Side chain edits in an antibody Fv against a MIP18 family-like protein

The target is a MIP18 family-like domain-containing protein from the Terrabacteria group, and the sequence used may be a single domain of it. The site is made mostly of loops, with some helical residues alongside.

Target sequence: MLSVTRFLAPGTETAQLREELRSVIDPELGIDIVSLGLVYGVELNGRVAAVVMTTTTPACPLGEYLTDEVRRVLVESGAVDRVEVVITHAPAWSADMMSAETKQAFGW

Starting Fv: VH: EVQLVQSGAEVKKPGSSVKVSCKASGGIFNNYAISWVRQAPGQGLEWMGGIIPILGIANYAQKFQGRVTITADESTSTAYMELSSLRSEDTAVYYCARRNILSDDLSLSWGQGTLVTVSS VL: NFMLTQPHSVSESPGKTVTISCTRSSGSIRYSFVYWYQQRPGSAPTTVIYRNSERPSGVPDRFSGSIDSSSNSASLTISGLKTEDEADYYCQSFDLSTRSYVFGGGTKLTVL

In silico complex, binder last:
């Protein structure tokens, strides 16, 4: 079960998967989804990654595109065979998701 | 309702630099992404670069890489675009534009434009 | 790197409908939003369409936007043309490879 609040310590295998997601660019804002604070969590179970993420607004139609890019990037990294992506708006994204304080608190 | 007020027109010599300001009124400055777009006389719109102030990350069009610097000052709600090594072809109206990244309405709000004339 | 190609000019009579095309030269148009801007002479641009087909508050519903994956293009359609619609129109999209915004060359709309 995916959890928005569950994060691993920096320097783990899931942290490396999160770093791989910096190559996924929001094509409206032109910034990677990790810097934007759109990636709430990354979990690894064997060869399957689970990614919990959001979009800047609930009405954003880019969810399928971003989901496909997340899957492609992580599978191409060679660390996983399959990726499950969950889009959530609980919590809703805010500009604070980009702040250094939030990133430090959550290990993003 | 948001107003973007840019600094006044400038006349510059080739080889010099110009720094255009864009002051925002209304809204929380860190909730916006800011772009700089120019328009040479009789020509179309050309994206120069942009910044997300809360990240402090600026992106630049390849054409301007190395000559343009885009910054933001949260305390004054002001963005800046500095273009160096000016040439006559840099004569243009320079616009700032911003969008509220929290809004479902991601339309750009545009400043009034700043004419920069580069002449010998 | 891609280009967005627009016709240089279009004209049509008041009350009629005009469509302005915006064709992307490479890569799929459907994975980056298309925005449309109106610029009247001597004025800053204003947004008339965002996210392919959405209208900002205050933009009349006679302005509509669409994309067509088969022609790799976007279209701005203005119905019930008014003389106040006479302006330059620009499309814009995002180039993932350069992380840059790209404008079309612009289309001068004349309302005769």
């Amino acid at each position: 079960m995916l959890s928005v609040t569950r994060f691993l310590a920096p320097g783990t295998e899931t942290a490396q998967l999160r770093e791989e997601l910096r190559s996924v660019i929001d094509p409206e804002l032109g910034i990677d989804i990790v810097s934007l604070g759109l990636v709430y969590g990354v979990e690894l179970n064997g060869r399957v990654a689970a990614v919990v993420m959001t979009t800047t607004t609930p009405a954003c139609p880019l969810g399928e595109y971003l989901t496909d890019e997340v899957r492609r990037v992580l599978v191409e990294s060679g660390a996983v065979d399959r990726v499950e992506v969950v889009i959530t708006h609980a919590p809703a994204w805010s500009a604070d998701m980009m702040s250094a304080e939030t990133k430090q608190a959550f290990g993003w | 309702e948001v107003q973007l007020v840019q600094s006044g027109a400038e006349v510059k010599k080739p080889g010099s630099s110009v720094k255009v300001s864009c002051k925002a009124s209304g809204g929380i400055f860190n909730n916006y992404a800011i772009s700089w777009v120019r328009q040479a006389p009789g020509q179309g719109l050309e994206w120069m670069g942009g910044i997300i102030p809360i990240l402090g990350i600026a992106n630049y069009a390849q054409k301007f890489q190395g000559r343009v610097t885009i910054t933001a000052d949260e305390s004054t709600s002001t963005a800046y675009m500095e273009l160096s090594s000016l040439r006559s072809e840099d004569t243009a109206v320079y616009y700032c534009a911003r969008r509220n990244i929290l809004s479902d309405d991601l339309s750009l709000s545009w400043g009034q434009g700043t004419l920069v004339t580069v002449s010998s | 790197n891609f280009m967005l190609t627009q016709p240089h000019s279009v004209s049509e009579s008041p009350g009629k409908t005009v469509t302005i095309s915006c064709t992307r030269s490479s890569g799929s148009i459907r994975y980056s939003f298309v925005y449309w801007y109106q610029q009247r002479p001597g004025s800053a641009p204003t947004t008339v369409i965002y996210r392919n087909s959405e209208r900002p508050s205050g933009v009349p519903d006679r302005f509509s936007g669409s994309i067509d994956s088969s022609s790799n293009s976007a279209s701005l359609t203005i119905s019930g043309l008014k003389t106040e619609d006479e302006a330059d129109y620009y499309c814009q999209s995002f180039d993932l490879s350069t992380r840059s915004y790209v404008f079309g060359g612009g289309t001068k709309l004349t309302v005769l």

Numbering is sequential along each chain, with no antibody scheme applied. Binder residues are marked VH or VL, and unmarked residues are the target's. Each round edited the best design so far, called the parent. All structures and outcomes here are computed predictions, untested by experiment.

The first round tried VH I101W in CDR-H3, where the isoleucine rested against target Leu29 and Trp93. Put simply, the edit was predicted to make the binder stick far less tightly. No reliable binding arrangement emerged, possibly because an indole was too large for the space between those hydrophobic side chains.

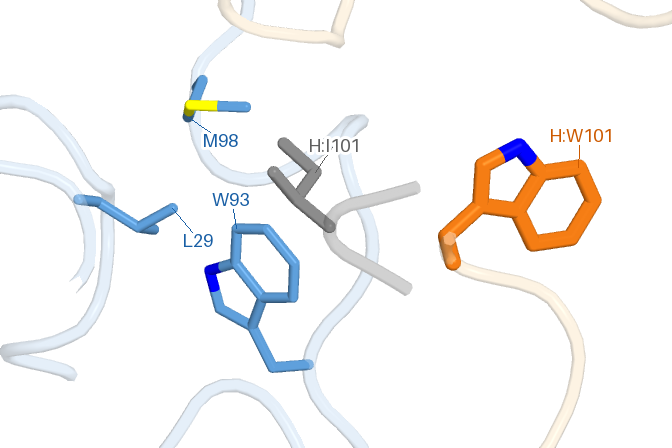
VH I101W laid onto the parent's pose, with the old side chain gray, the new one orange, and target Leu29, Trp93 and Met98 blue. Each close-up shows one of several predicted models, with close polar atoms joined by dashes; the text follows the consensus of the predictions, so the two can differ.

Next came VL F94L in CDR-L3, whose ring touched Ile25, Pro27 and Gly30. Predicted association was favored over the parent, and the edit was kept. Leucine held Pro27 and Gly30 but let go of Ile25, while VH Arg99 gained a hydrogen bond to the Glu28 backbone. The smaller side chain may have let this target loop settle better.

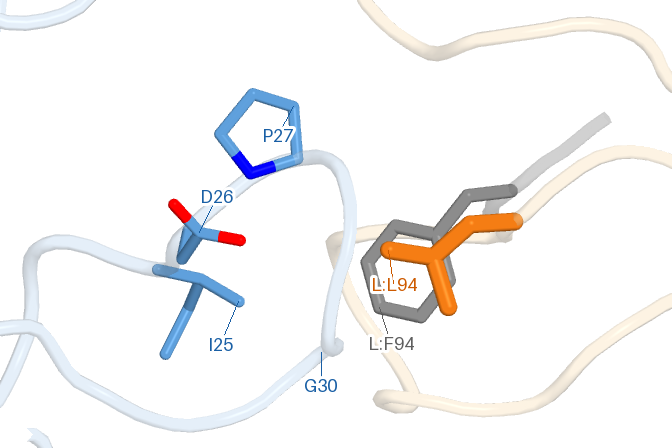
VL F94L beside target Ile25, Pro27 and Gly30.

Round three put VH I101E at the position facing Leu29 and Trp93. Probably, this left the Fv binding much less tightly, and the complex could not be modelled with confidence. Burying a carboxylate among nonpolar groups costs it its water, which would explain the loss.

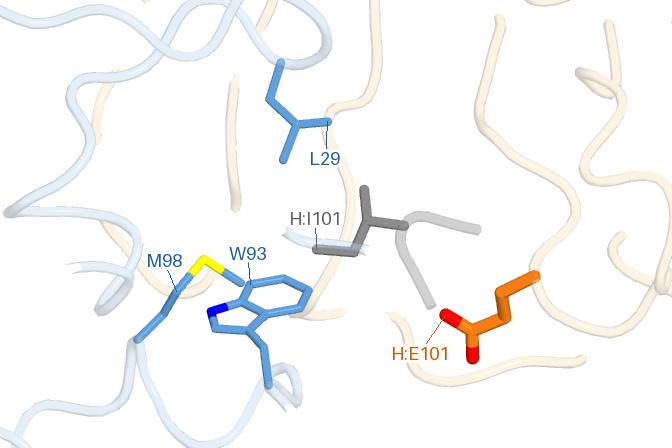
VH I101E on the parent's pose, near target Leu29, Trp93 and Met98.

VL Y101W replaced a CDR-L3 tyrosine that hydrogen bonded to the Glu28 backbone. Modeling suggested that the binder roughly retained its affinity, and the parent stayed. Tryptophan only grazed Glu28, and hydrogen bonds from VH Asn59 to the Gly30 backbone and from VL Tyr35 to Glu28 disappeared. The contacts do not explain why this cost so little.

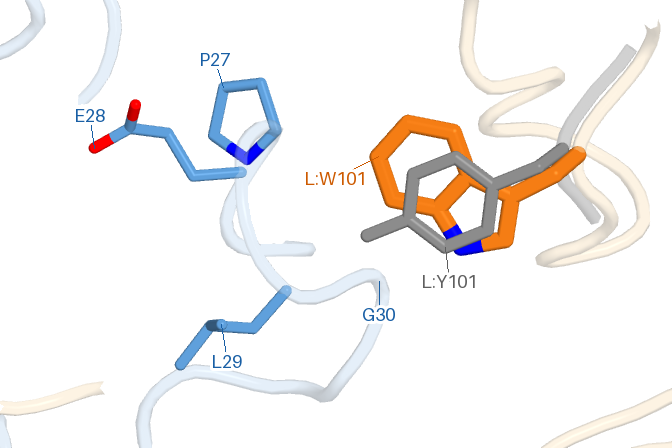
VL Y101W beside target Glu28, Leu29 and Gly30.

Round five combined VL F33E + VL R51N. The CDR-L1 phenylalanine lay against Glu28, Pro61 and Leu62, while the CDR-L2 arginine formed a salt bridge with Glu28 and a hydrogen bond with Thr57. With both edits, the Fv likely ranked far below the parent as a binder. Its placement was uncertain. Removing a positive charge and adding a negative one beside Glu28 plausibly hurt, though the effects were not separated.

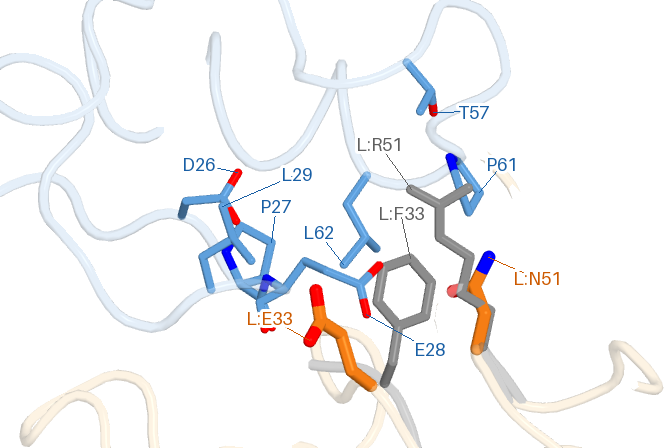
VL F33E + VL R51N on the parent's pose, near target Glu28, Thr57, Pro61 and Leu62.

VH L55F + VL F33I changed a CDR-H2 leucine touching Ser35 and Met98, along with that same phenylalanine. The computed outcome was a greatly destabilized complex, with no dependable geometry to inspect. A ring might have crowded the helical residues Ser35 and Met98, but this round alone could not assign the blame.

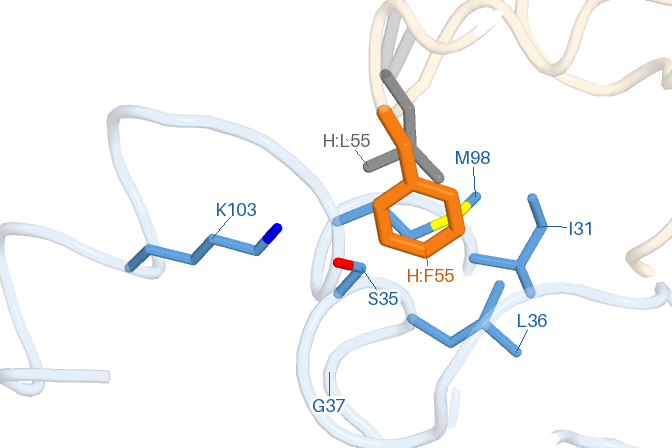
VH L55F on the parent's pose, near target Ser35, Leu36 and Met98.

Round seven made VL F33L alone, again replacing the ring against Glu28, Pro61 and Leu62. In short, the binder was predicted to stick about as before, and the edit was not kept. Leucine reached the same residues. VH Ile101 picked up Met98 and VH Asp104 picked up Thr57, while VH Arg99 lost its backbone hydrogen bond. Aromaticity seemed dispensable here.

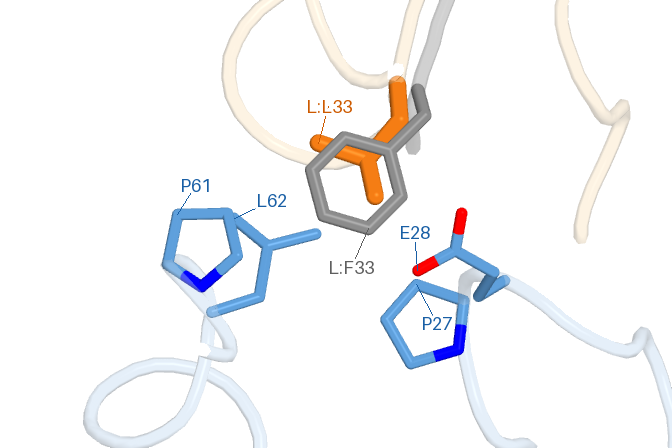
VL F33L beside target Glu28, Pro61 and Leu62.

VL S32A + VL L96F altered a serine that only brushed Pro27 and Leu62, and a leucine contacting Ile25, Pro27 and Tyr65. For this variant, predicted association was strongly disfavored relative to the parent. No trustworthy pose resulted. A rigid ring may have fitted poorly against the loop, or the serine hydroxyl may have mattered more than its contacts implied.

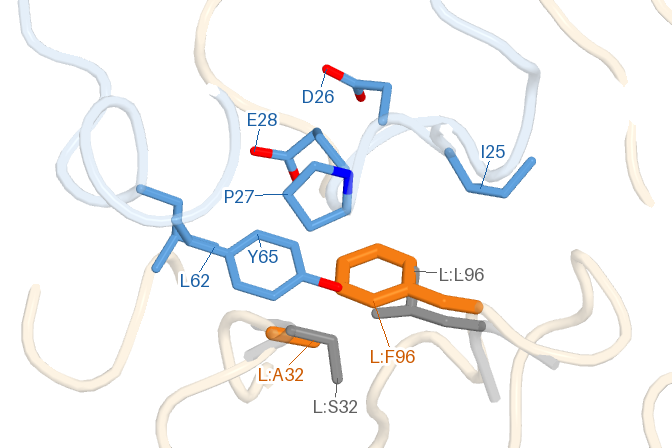
VL S32A + VL L96F on the parent's pose, near target Ile25, Pro27, Leu62 and Tyr65.

Round nine tested VL R51Y, at the arginine bonded to Glu28 and Thr57. In all likelihood, it left the Fv binding far less tightly. The binder found no convincing position, presumably because tyrosine offered neither the charge nor the flexible reach to pair with Glu28.

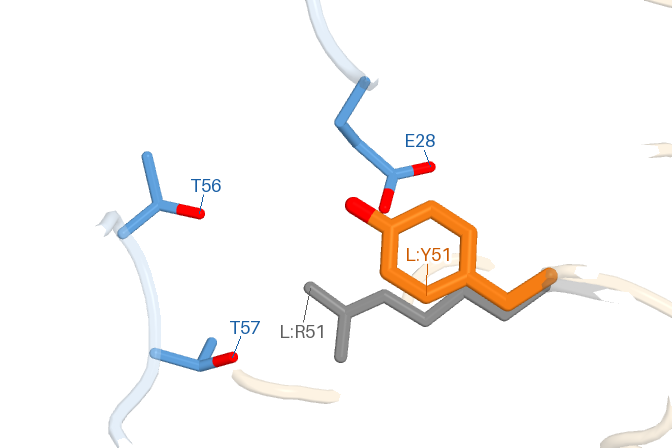
VL R51Y on the parent's pose, near target Glu28, Thr56 and Thr57.

VH N30R + VL L96T changed a CDR-H1 asparagine that scarcely reached Ala95, and the leucine against Ile25, Pro27 and Tyr65. Modeling suggested a gain in affinity, and both edits were carried forward. The arginine formed a salt bridge with Asp96, and threonine kept Ile25 and Pro27 but not Tyr65. Elsewhere, VH Ile101 met Met98, VL Tyr35 leaned on Glu28, and VL Ser32 hydrogen bonded to the Pro27 backbone. The new charge pair is a plausible contributor, but neither edit was tested alone.

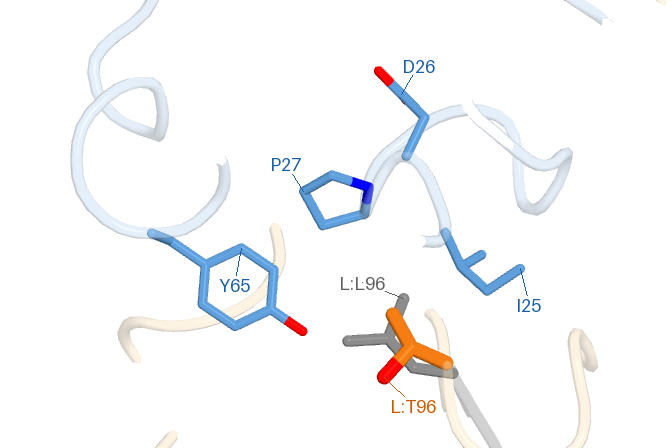
VL L96T beside target Ile25, Pro27 and Tyr65.

Round eleven tried VL F33I by itself, at the contact with Glu28, Pro61 and Leu62. The variant likely ranked alongside the parent, which stayed in place. Isoleucine kept Glu28 and Leu62 but missed Pro61, and the VL Ser32 hydrogen bond went. This tolerance suggested that VH L55F, or the combination, caused the loss in round six, although the parent had since changed.

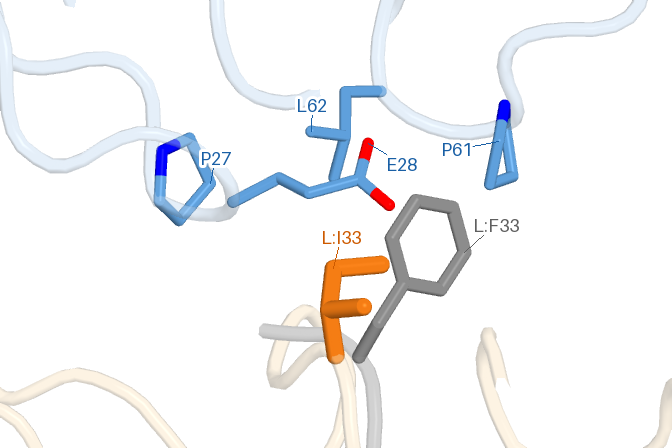
VL F33I beside target Glu28, Pro61 and Leu62.

VL R51K exchanged the arginine holding Glu28 and Thr57 for another cation. The predicted outcome was a less stable complex. Lysine hardly reached either partner, and VH Ile52 lost Met98, VH Ile101 lost Trp93, and VL Ser32 lost its hydrogen bond. Charge alone was apparently insufficient, since arginine's longer, forked side chain can span partners that lysine cannot.

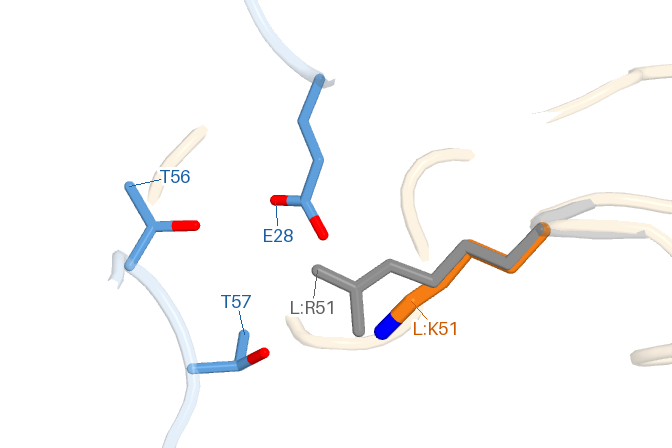
VL R51K beside target Glu28, Thr56 and Thr57.

VL F33Y + VL Y35F added a hydroxyl to the ring against Glu28, Pro61 and Leu62, and removed one from a tyrosine hydrogen bonded to Glu28. Put simply, the binder was expected to stick far less tightly. VL Tyr33 kept the old contacts, but VL Phe35 only skimmed Glu28. VH Leu102 lost Trp93 and VL Ser32 lost its hydrogen bond, though VL Thr96 gained one to Tyr65. Depriving the carboxylate of a donor seemed the likeliest cause, but the added hydroxyl could also have contributed.

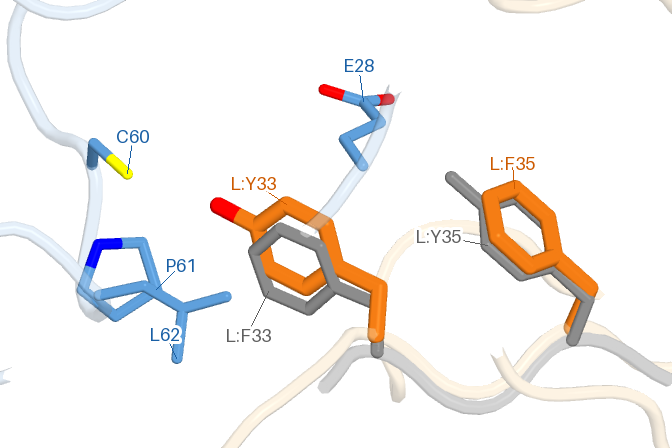
VL F33Y + VL Y35F beside target Glu28, Pro61 and Leu62.

Round fourteen made VH L55I, at the leucine touching Ser35 and Met98. Probably, the Fv bound about as tightly, and the parent was retained. Isoleucine kept only Met98, while VL Thr96 gained a hydrogen bond to Tyr65. An aliphatic side chain of this size appeared sufficient.

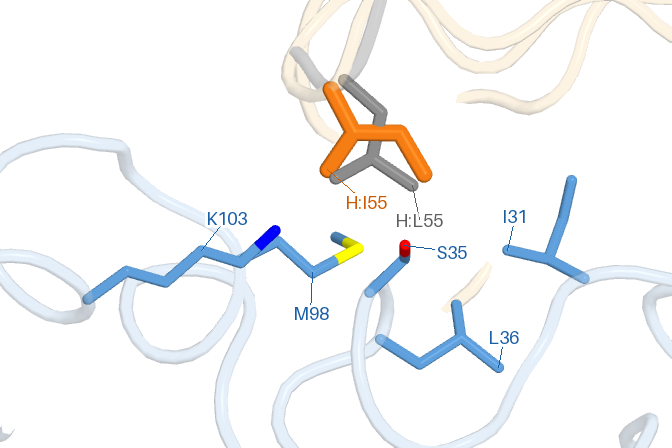
VH L55I beside target Ser35 and Met98.

VH L106R replaced a CDR-H3 leucine lying against Glu28. Modeling suggested that the binder gained affinity, and this became the parent. Arginine preserved the packing and added a salt bridge to Glu28 and a hydrogen bond to Thr56, while VH Arg99 lost its bond to the Glu28 backbone. Giving the carboxylate a charged partner in place of a greasy neighbor likely accounted for the gain.

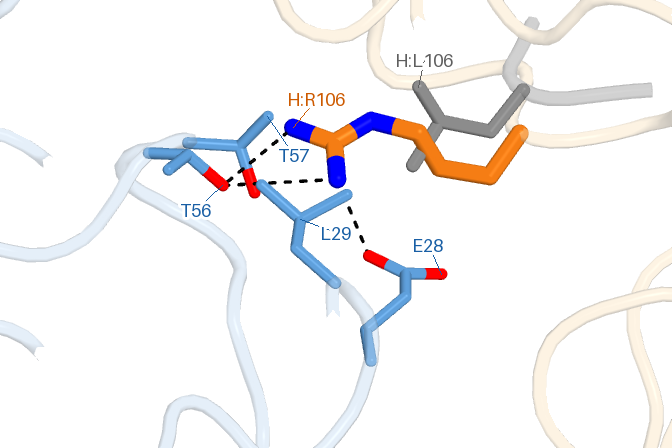
VH L106R beside target Glu28, Thr56 and Thr57.

VH I52N + VL R99L edited a CDR-H2 isoleucine contacting Ile31 and Met98, and a CDR-L3 arginine resting on Ile25. With these edits, the Fv likely ranked far below the parent as a binder. No credible complex was obtained. A polar amide would suit that hydrophobic patch poorly, but the share due to the VL edit remained unknown.

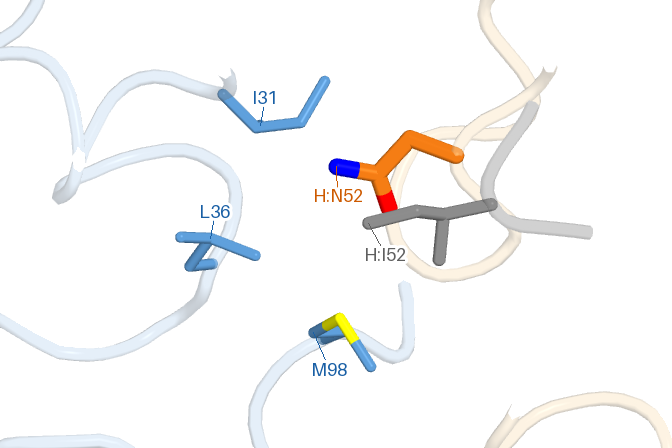
VH I52N on the parent's pose, near target Ile31, Leu36 and Met98.

VH N59Y + VL F33R changed the asparagine bonded to the Gly30 backbone and the ring against Glu28, Pro61 and Leu62. The computed result was a much less stable complex. Tyrosine traded the hydrogen bond for packing against Ile31, and arginine kept Glu28 and Leu62 but missed Pro61. VH Ile57, VH Ile101 and VH Leu102 lost Ile31, Leu29 and Trp93, respectively. New links from VL Arg30 to Glu64 and VL Tyr101 to the Leu29 backbone apparently could not offset the lost hydrophobic packing, whichever edit caused it.

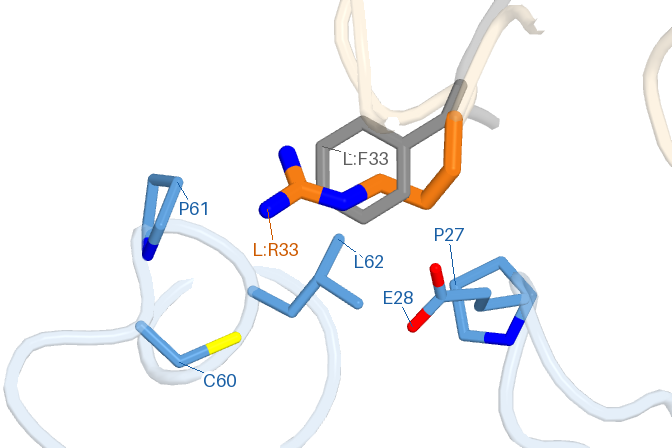
VL F33R beside target Glu28, Pro61 and Leu62.

VL T96R replaced the threonine touching Ile25 and Pro27. The binder was predicted to stick much as before, so the parent stood. Arginine kept those contacts and both packed against and hydrogen bonded to Tyr65, but VH Ile57 lost Ile31 and VL Ser32 lost its bond to Pro27. Gains and losses may have cancelled.

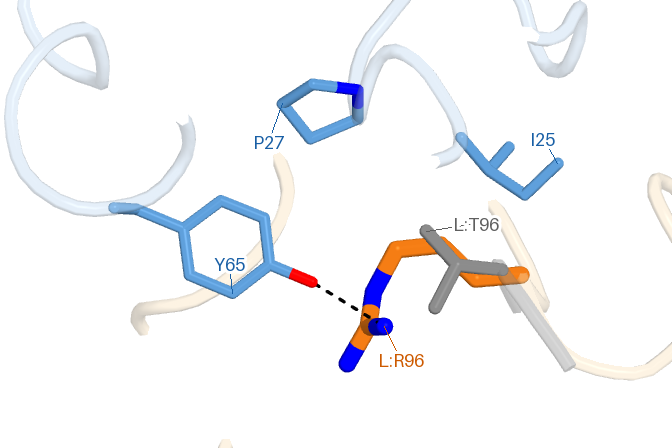
VL T96R beside target Ile25, Pro27 and Tyr65.

The best design was the one from round fifteen, carrying VH N30R + VH L106R + VL F94L + VL L96T. It was predicted to bind far better than the start, with a confidently modelled interface.

Final Fv: VH: EVQLVQSGAEVKKPGSSVKVSCKASGGIFRNYAISWVRQAPGQGLEWMGGIIPILGIANYAQKFQGRVTITADESTSTAYMELSSLRSEDTAVYYCARRNILSDDRSLSWGQGTLVTVSS VL: NFMLTQPHSVSESPGKTVTISCTRSSGSIRYSFVYWYQQRPGSAPTTVIYRNSERPSGVPDRFSGSIDSSSNSASLTISGLKTEDEADYYCQSLDTSTRSYVFGGGTKLTVL

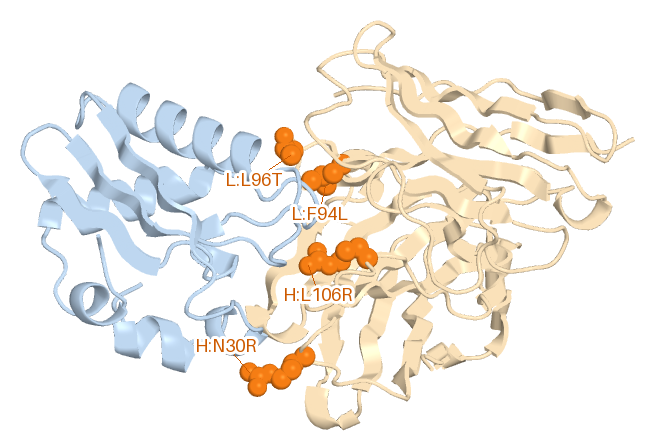
The whole final complex, with the target pale blue, the binder pale orange, and side chains that differ from the start as orange spheres.

For this target, the predictions favor surrounding Glu28 with positive charge and hydrogen bond donors. That means arginines at VL 51 and VH 106, which also reach Thr57 and Thr56, and probably tyrosine at VL 35. They also favor medium aliphatic side chains at VH 52, 55, 101 and 102, over the hydrophobic surface of Leu29, Ile31, Trp93 and Met98. Near Pro27, leucine was preferred to phenylalanine at VL 94, and VL 96 accepted threonine or arginine. VL 33 accepted phenylalanine, leucine or isoleucine. Arginine at VH 30, facing Asp96, was favored together with VL Thr96.

The predictions argue against tryptophan or glutamate at VH 101, and against tyrosine or even lysine at VL 51. With less certainty, because the edits came in pairs, they also discourage charge at VL 33, a polar residue at VH 52, and aromatic rings at VH 55, VH 59 or VL 96.